Engineer: One arginine stands out on the target, on a helix face otherwise rich in leucine, valine and methionine, with glutamates along one side. What is this protein, and what are we starting from?

Analyst: The target is a TPR-repeat protein from the Parcubacteria group, possibly one domain of a longer chain. TPR repeats are pairs of helices that stack side by side, and they often serve as docking surfaces for other proteins. The binder is a nanobody, and its residues are numbered straight along the chain, not by an antibody scheme.

Engineer: Here are both sequences.

Target: MEHESTKEAIALNDKGNALYQLGNYQEAIKAYNEALKIDPKSVIVLNNKGNALRRMCCYMEMLEVCVEVINIDENNETARRNMAIAMPHLT
Starting nanobody: QVQLVESGGGSVQAGGSLRLSCAASGVTSGINLMGWFRQAPGKQREFVAAILIKSGSTYYADSVKGRFTITRDNAKNTMYLQMDSLKPEDTAVYYCNAYILLSLGRTEQYWGQGTQVTVSS

Folding the sequences together gives this model.
């Protein structure tokens, strides 16, 4: 059921957040990616992934995440801010 | 394939204005973001301005805020950069850029040929 899948995605996002706080950004991204396999349009998880990519200076992948968020929620302030951070680094 | 063609470059005295255009052609339905970068002689290419195609939200480098305005005409698939209060430091080749979100989460960049802007004191 959709409710059970939502709980799984939340738990995976929570795992990613814990790894992020420990500074394990690559492993945090893996956990976020698992959550996104269950809930591909989660703006929350996409933005969390974007923040981890920023910490790793992965600006092209960060931009890809931001564009995906904007396609879901065109007025998302976090994604707009992250676009502004990533854009100067895309040469 | 997306093709980007810049126009509107030229020479102008400091304090003057120029308007750059970037026309997109080909398969443009996937374009999410368009923008301008510039490269002065001996320097790295730097970000100038960008616009989200669907929402119209804009982003500017600090060095051009308040002087440059990026706009779009979605009916013509054309983006514009209005450059006011030009300074000699704005002298560069200006490149139009587009980002396309492809299937499987890949993003591609497309670049125009560049148009020269020269600002003399």
């Amino acid at each position: 059921m959709e409710h059970e899948s939502t709980k799984e995605a939340i738990a995976l996002n929570d795992k990613g957040n814990a790894l992020y706080q420990l500074g394990n950004y690559q492993e945090a991204i893996k956990a976020y990616n698992e959550a996104l396999k269950i809930d591909p349009k989660s703006v929350i998880v996409l933005n969390n992934k974007g923040n981890a990519l920023r910490r790793m200076c992965c600006y092209m992948e960060m931009l890809e995440v931001c564009v995906e968020v904007i396609n879901i929620d065109e007025n998302n302030e976090t994604a707009r801010r992250n676009m502004a951070i990533a854009m100067p680094h895309l040469t | 394939q997306v093709q980007l063609v810049e126009s509107g470059g030229g020479s102008v005295q400091a304090g003057g204005s120029l308007r750059l255009s970037c026309a997109a052609s080909g398969v443009t339905s996937g374009i999410n973001l368009m923008g301008w970068f510039r490269q002065a002689p001996g320097k790295q290419r730097e970000f100038v301005a960008a616009i989200l195609i669907k929402s119209g939200s804009t982003y500017y480098a600090d060095s051009v805020k308040g002087r440059f305005t990026i706009t779009r005409d979605n009916a013509k698939n054309t983006m514009y950069l209005q450059m006011d209060s030009l300074k000699p430091e704005d002298t560069a080749v200006y490149y139009c850029n587009a980002y396309i979100l492809l299937s499987l989460g890949r993003t591609e960049q497309y670049w125009g040929q560049g148009t020269q802007v020269t600002v003399s004191s």

The arginine is R80 of the target. How far can the outcomes be trusted?

Analyst: The structures are modelled, and every effect on binding is a computed interface score, not a laboratory result. Nobody knows whether any of these designs really binds. The starting design is the first parent, and the model doesn't settle on a placement for it, so its contacts can't be read.

Engineer: The first step is L33H, in CDR1 of the nanobody. What does it do?

Analyst: L33H is predicted to bind worse, so the parent stays. Neither version has a placement firm enough to compare contacts. Histidine is more polar than leucine, which may suit an oily helix face less well.

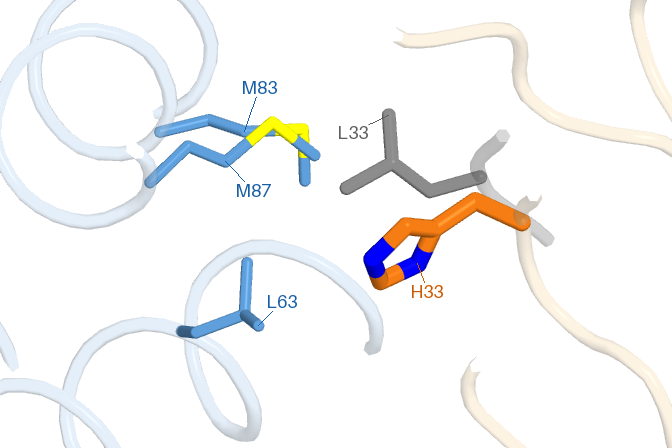
Close-up of L33H, with the old side chain in gray, the new one in orange and target residues L63, M83 and M87 in blue. Dashes in these pictures mark polar contacts in a single prediction; the text follows the consensus of the predictions, so the two can differ.

Engineer: Next is Y59D, in CDR2. Does the nanobody gain from an acid there?

Analyst: No, predicted affinity falls and the parent is kept. Again there are no dependable contacts before or after. The mutation swaps a large aromatic ring for a small negative charge, and the loss of that ring is a plausible cause.

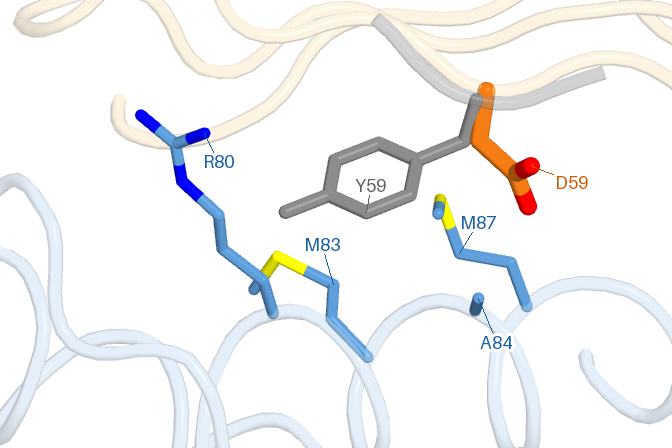
Close-up of Y59D with target residues R80, M83, A84 and M87.

Engineer: Y99G removes a whole side chain from CDR3. How does it fare?

Analyst: It ranks lower than the parent, which carries on unchanged. The interface is still unresolved in both models. Glycine has no side chain to offer the target, so lost packing is a reasonable guess, though the models can't confirm it.

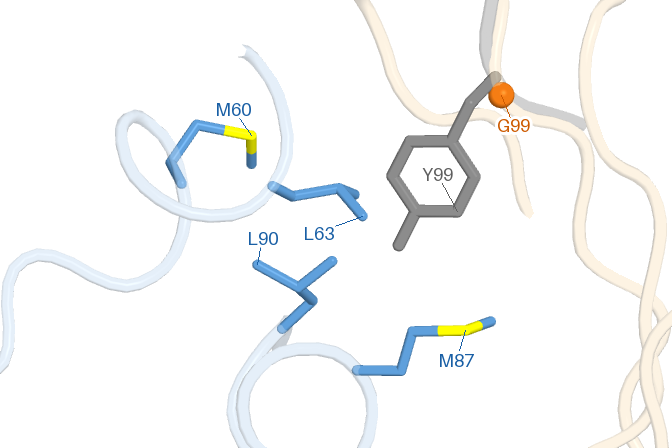
Close-up of Y99G with target residues M60, L63, M87 and L90.

Engineer: E108D, also in CDR3, keeps the charge and shortens the side chain. What changes?

Analyst: Almost nothing: it scores level with the parent and isn't carried forward. D108 makes no lasting contact with the target. That fits a position with little say in binding, although E108's own contacts can't be read.

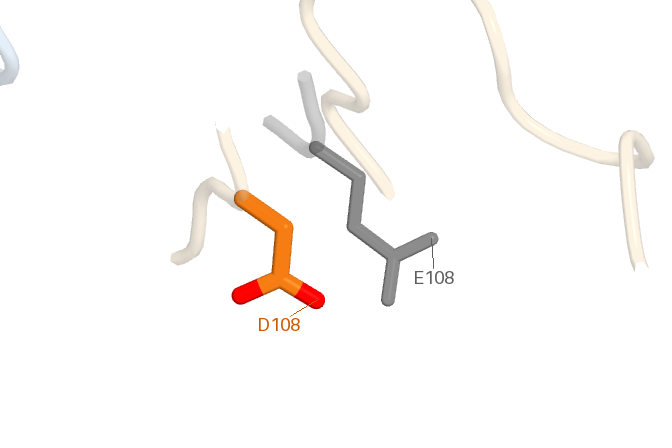
Close-up of E108D, where no target residue is close enough to be drawn.

Engineer: Back to position 59, now with Y59F. All it does is remove the tyrosine's hydroxyl. What is the effect?

Analyst: Y59F is expected to be a stronger binder, and it becomes the new parent. F59 packs against I70, R80 and M83 of the target; the old tyrosine's contacts were never clear. A ring without a polar hydroxyl probably sits more comfortably among such side chains, which also agrees with the poor result for aspartate.

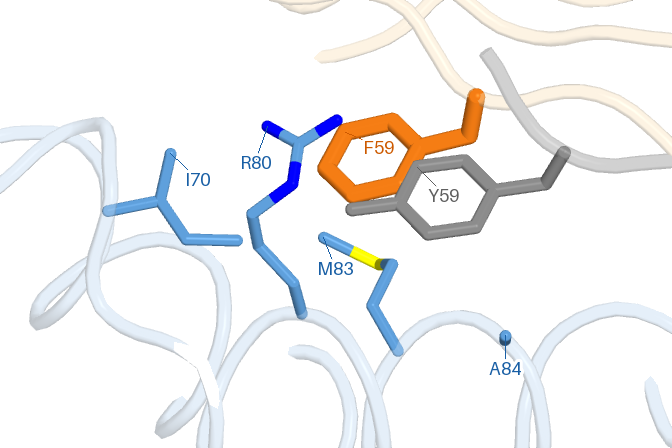
Close-up of Y59F with target residues I70, R80, M83 and A84.

Engineer: On that parent, the next step is L52Y in CDR2. Can the site take a larger side chain?

Analyst: Apparently not, since L52Y is predicted to bind far worse and the Y59F parent stands. L52 packs against V67, I70 and M83. With tyrosine there, the model no longer finds a dependable placement. The extra bulk, the hydroxyl or both may be at fault.

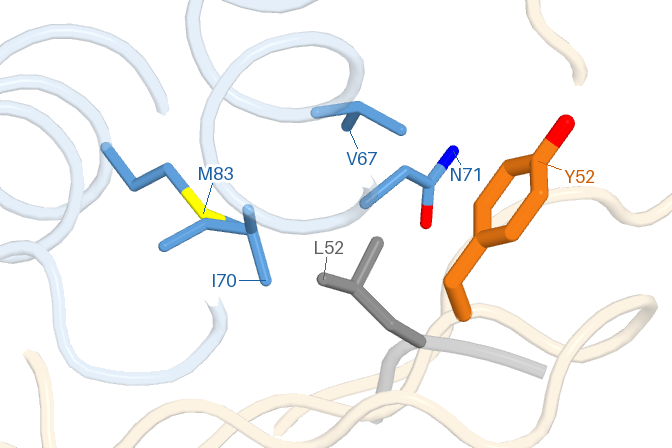
Close-up of L52Y with target residues V67, I70, N71 and M83.

Engineer: G105Y puts a large ring on CDR3 where there was no side chain. Does the ring find a use?

Analyst: Not a measurable one: its score matches the parent's, and the parent stays. G105 has only slight contact with E64. Y105 reaches N33, L36 and K49 as well, but lightly in each case. Touches that faint probably add little.

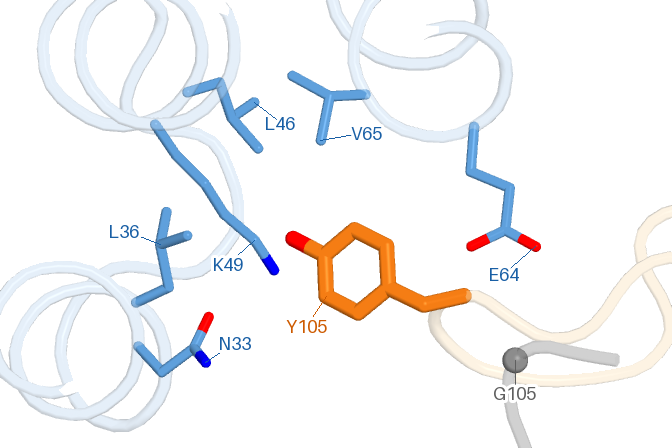
Close-up of G105Y with target residues N33, L36, L46, K49, E64 and V65.

Engineer: And R106L, the neighbouring residue, which trades a positive charge for an oily side chain?

Analyst: Predicted affinity holds steady, and the parent is retained. R106 has no lasting contact with the target, and L106 only grazes E64. With so little contact either way, a flat result is unsurprising.

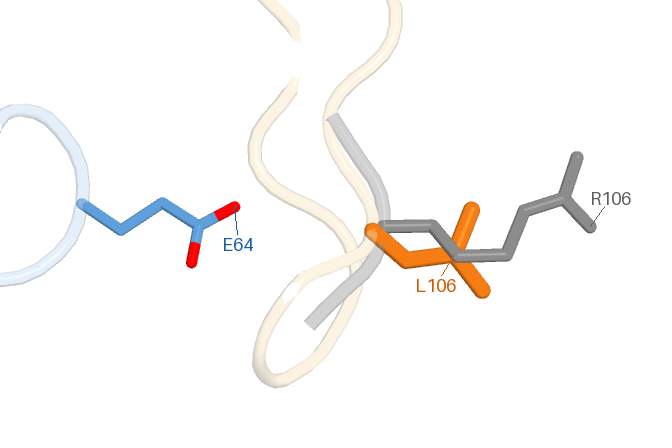
Close-up of R106L with target residue E64.

Engineer: L33K returns to CDR1. What does a lysine do there?

Analyst: It is expected to be a far weaker binder, so the parent remains. L33 packs against L63 and M87 of the target, and with lysine the model loses its confident placement. A positive charge is likely a poor match for those two oily side chains.

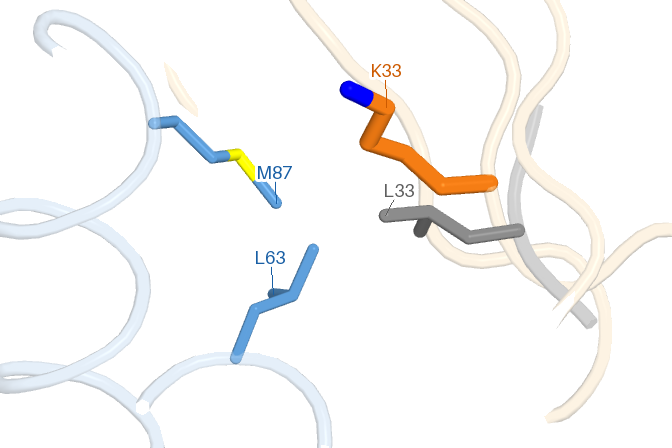
Close-up of L33K with target residues L63 and M87.

Engineer: L33Y tries an aromatic at the same position. Is that any kinder?

Analyst: It still ranks below the parent, though the drop is smaller than with lysine. Y33 keeps the packing on L63 and M87 and adds L90, so the contacts don't explain the loss. More contact here doesn't mean a better score. The parent is unchanged.

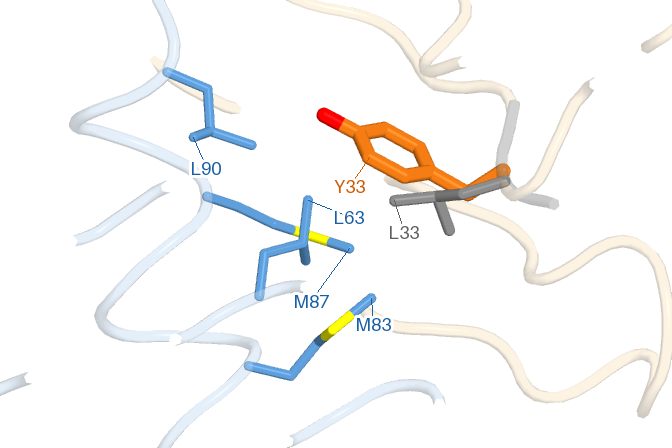
Close-up of L33Y with target residues L63, M83, M87 and L90.

Engineer: L52S goes the other way from L52Y, to a small polar side chain. What happens?

Analyst: L52S scores far below the parent, which stays in place. The leucine's packing on V67, I70 and M83 gives way to a model with no reliable placement. Serine is probably too small and too polar to replace it. Both the larger and the smaller substitute fail here in the predictions.

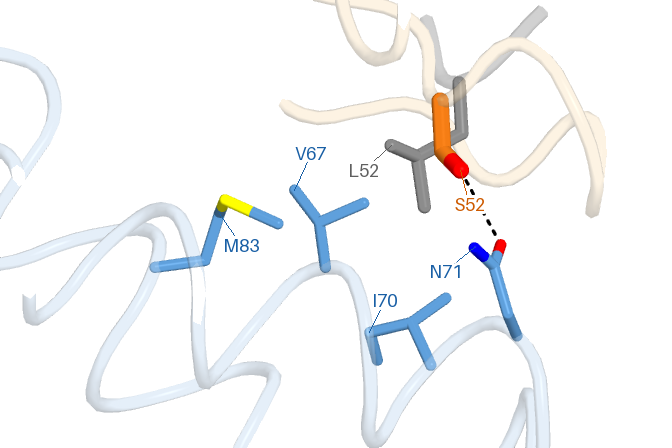
Close-up of L52S with target residues V67, I70, N71 and M83.

Engineer: S57R, in CDR2, brings an arginine towards the target's R80. What is the result?

Analyst: Predicted affinity falls sharply, and the parent is kept. S57 hydrogen-bonds to R80, but with R57 the placement becomes unreliable. Two positive charges would repel each other, and arginine is much bulkier than serine; either could contribute.

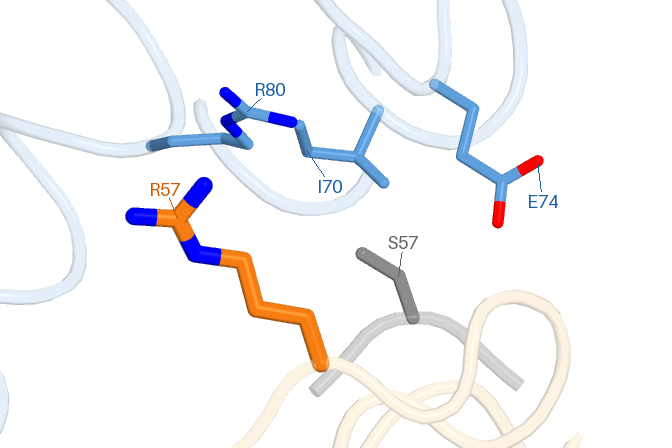
Close-up of S57R with target residues I70, E74 and R80.

Engineer: Y99F takes the hydroxyl off the CDR3 tyrosine. Does it matter?

Analyst: A great deal: Y99F is predicted to bind far better and becomes the parent, now carrying Y59F/Y99F. Y99 packs against M60 and L63; F99 keeps both and adds E64 and V67. Elsewhere, N32 gains V67, F59 gains M87 and L101 gains E68. In exchange, F37 loses T91, T107 loses M60, and Q109 loses a hydrogen bond to the backbone of L90. A less polar ring probably suits this surface better.

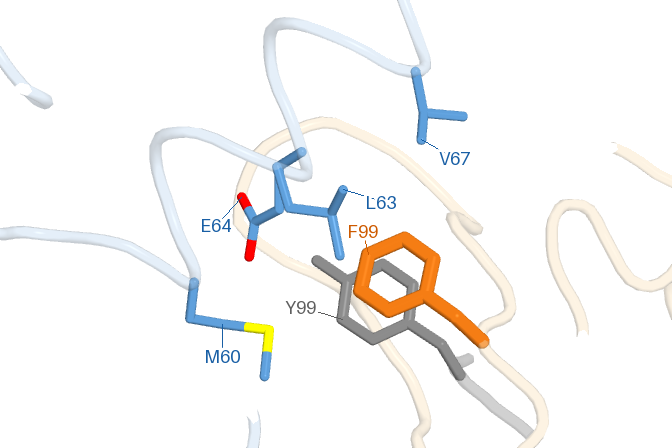
Close-up of Y99F with target residues M60, L63, E64 and V67.

Engineer: With that parent, N32M puts an oily side chain in CDR1. How does it do?

Analyst: It ranks far lower, and the parent holds. M32 packs on V67 just as N32 does, so the damage shows up elsewhere: F99 loses E64 and V67, and L101 loses E64. Methionine's extra bulk may disturb the neighbouring CDR3, but that is only a guess.

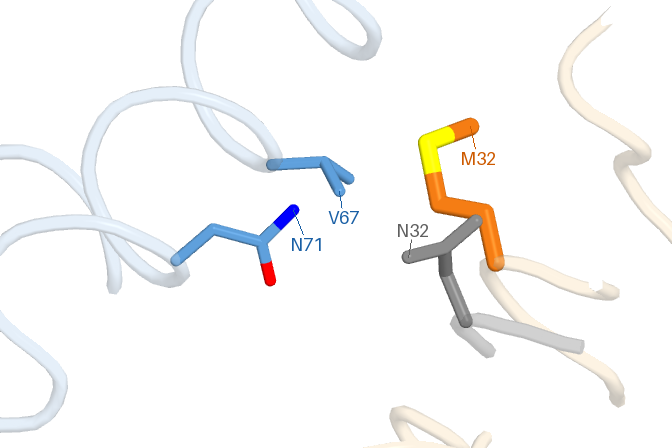
Close-up of N32M with target residues V67 and N71.

Engineer: F59M keeps position 59 oily but removes the ring. Is oiliness enough?

Analyst: It seems not, as F59M is expected to be a much weaker binder and the parent stays. F59 packs against R80, M83, A84 and M87, while M59 keeps only M83. A50 also loses M87, the backbone of T58 loses its hydrogen bond to R80, and L101 loses E64. The flat aromatic ring appears to cover this area better than a flexible chain.

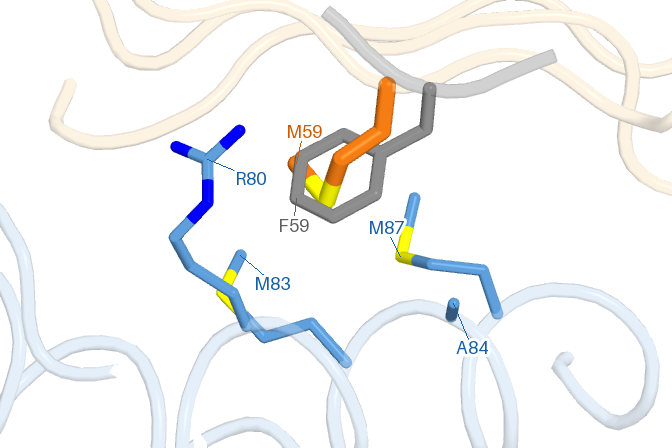
Close-up of F59M with target residues R80, M83, A84 and M87.

Engineer: N32D is nearly the same shape as asparagine, but charged. What does the charge do?

Analyst: N32D is predicted to bind worse, and the parent is unchanged. D32 still packs on V67, but L33 loses M83, and both A50 and F59 lose M87. The new negative charge is the obvious suspect, though the contacts don't show how it would cause those losses.

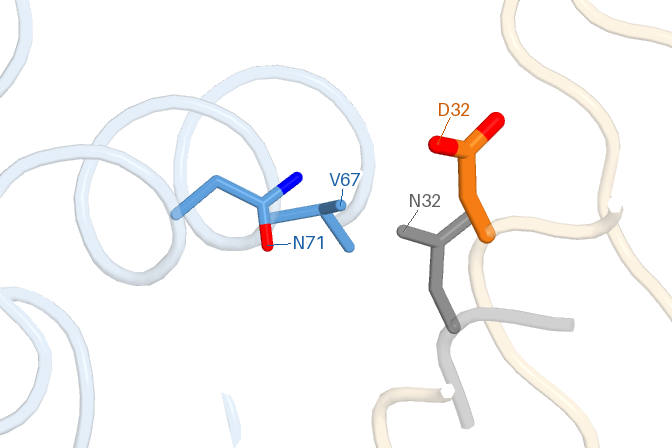
Close-up of N32D with target residues V67 and N71.

Engineer: L101V trims a CDR3 side chain slightly. Is the difference felt?

Analyst: Hardly: the two score about the same, and the parent keeps its leucine. L101 packs on E64, V67 and E68, and V101 keeps the first two. Valine is smaller but still oily, which may be why so little changes.

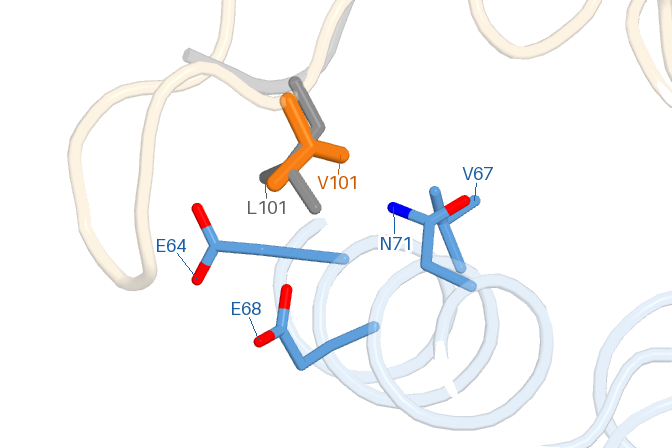
Close-up of L101V with target residues E64, V67, E68 and N71.

Engineer: S55A swaps a small polar residue in CDR2 for a small oily one. What does that do?

Analyst: It ranks higher and becomes the new parent. S55 only brushes E74, whereas A55 packs against it. Q44 also gains T91, and R45 gains a hydrogen bond to the backbone of T91. Against that, the backbone of T58 loses its bond to R80, F99 loses M60 and W111 loses T91. With contacts both won and lost, the cause of the gain stays uncertain.

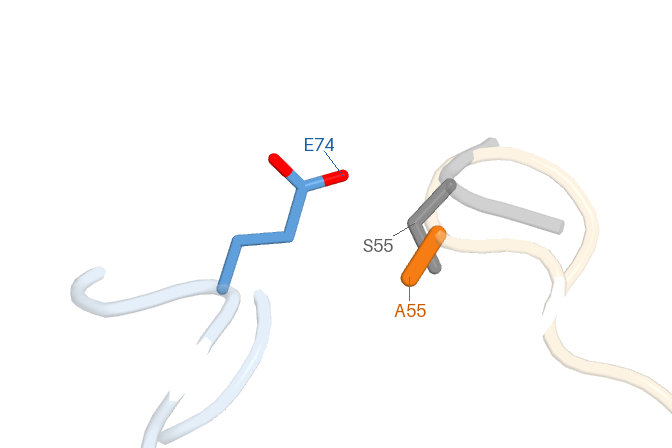
Close-up of S55A with target residue E74.

Engineer: So where does the design end up?

Analyst: The last parent is the best overall: the starting nanobody with S55A/Y59F/Y99F. It is predicted to bind far better than the start, and its modelled interface is now confident.

Final nanobody: QVQLVESGGGSVQAGGSLRLSCAASGVTSGINLMGWFRQAPGKQREFVAAILIKAGSTFYADSVKGRFTITRDNAKNTMYLQMDSLKPEDTAVYYCNAFILLSLGRTEQYWGQGTQVTVSS

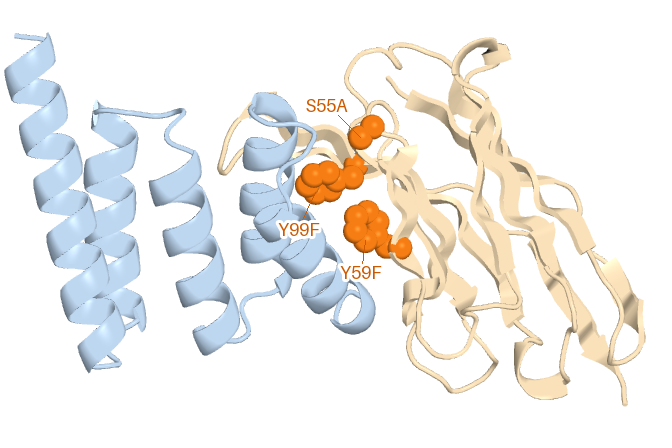
The whole final complex, with the target in pale blue, the binder in pale orange and the side chains that differ from the start as orange spheres.

Engineer: What does this target want from a binder?

Analyst: The predictions favor phenylalanine at 59 and 99. F59 covers R80, M83, A84 and M87, where tyrosine, aspartate and methionine all do less well. F99 lies on L63, E64 and V67, where tyrosine scores lower and glycine lower still.

They also favor leucine at 52, against I70 and M83, and at 33, against L63, M83 and M87. Every substitute tried at either position is predicted to weaken binding, even a tyrosine that gains a contact.

Engineer: And the polar positions?

Analyst: Keep N32, which packs on V67 and hydrogen-bonds to N71 in the final model; neither an oily nor a charged replacement does as well. Keep S57 small beside R80 and avoid a positive charge there. Alanine is preferred at 55, for reasons that are less clear.

Position 101 accepts leucine or valine. Positions 105, 106 and 108 seem tolerant, though each had only one mutation, and 108 was tried before the placement was clear. Framework residues F37, Q44, R45 and F47 also touch the target's far end, around M87 to T91, but none of them was varied, so their worth is untested.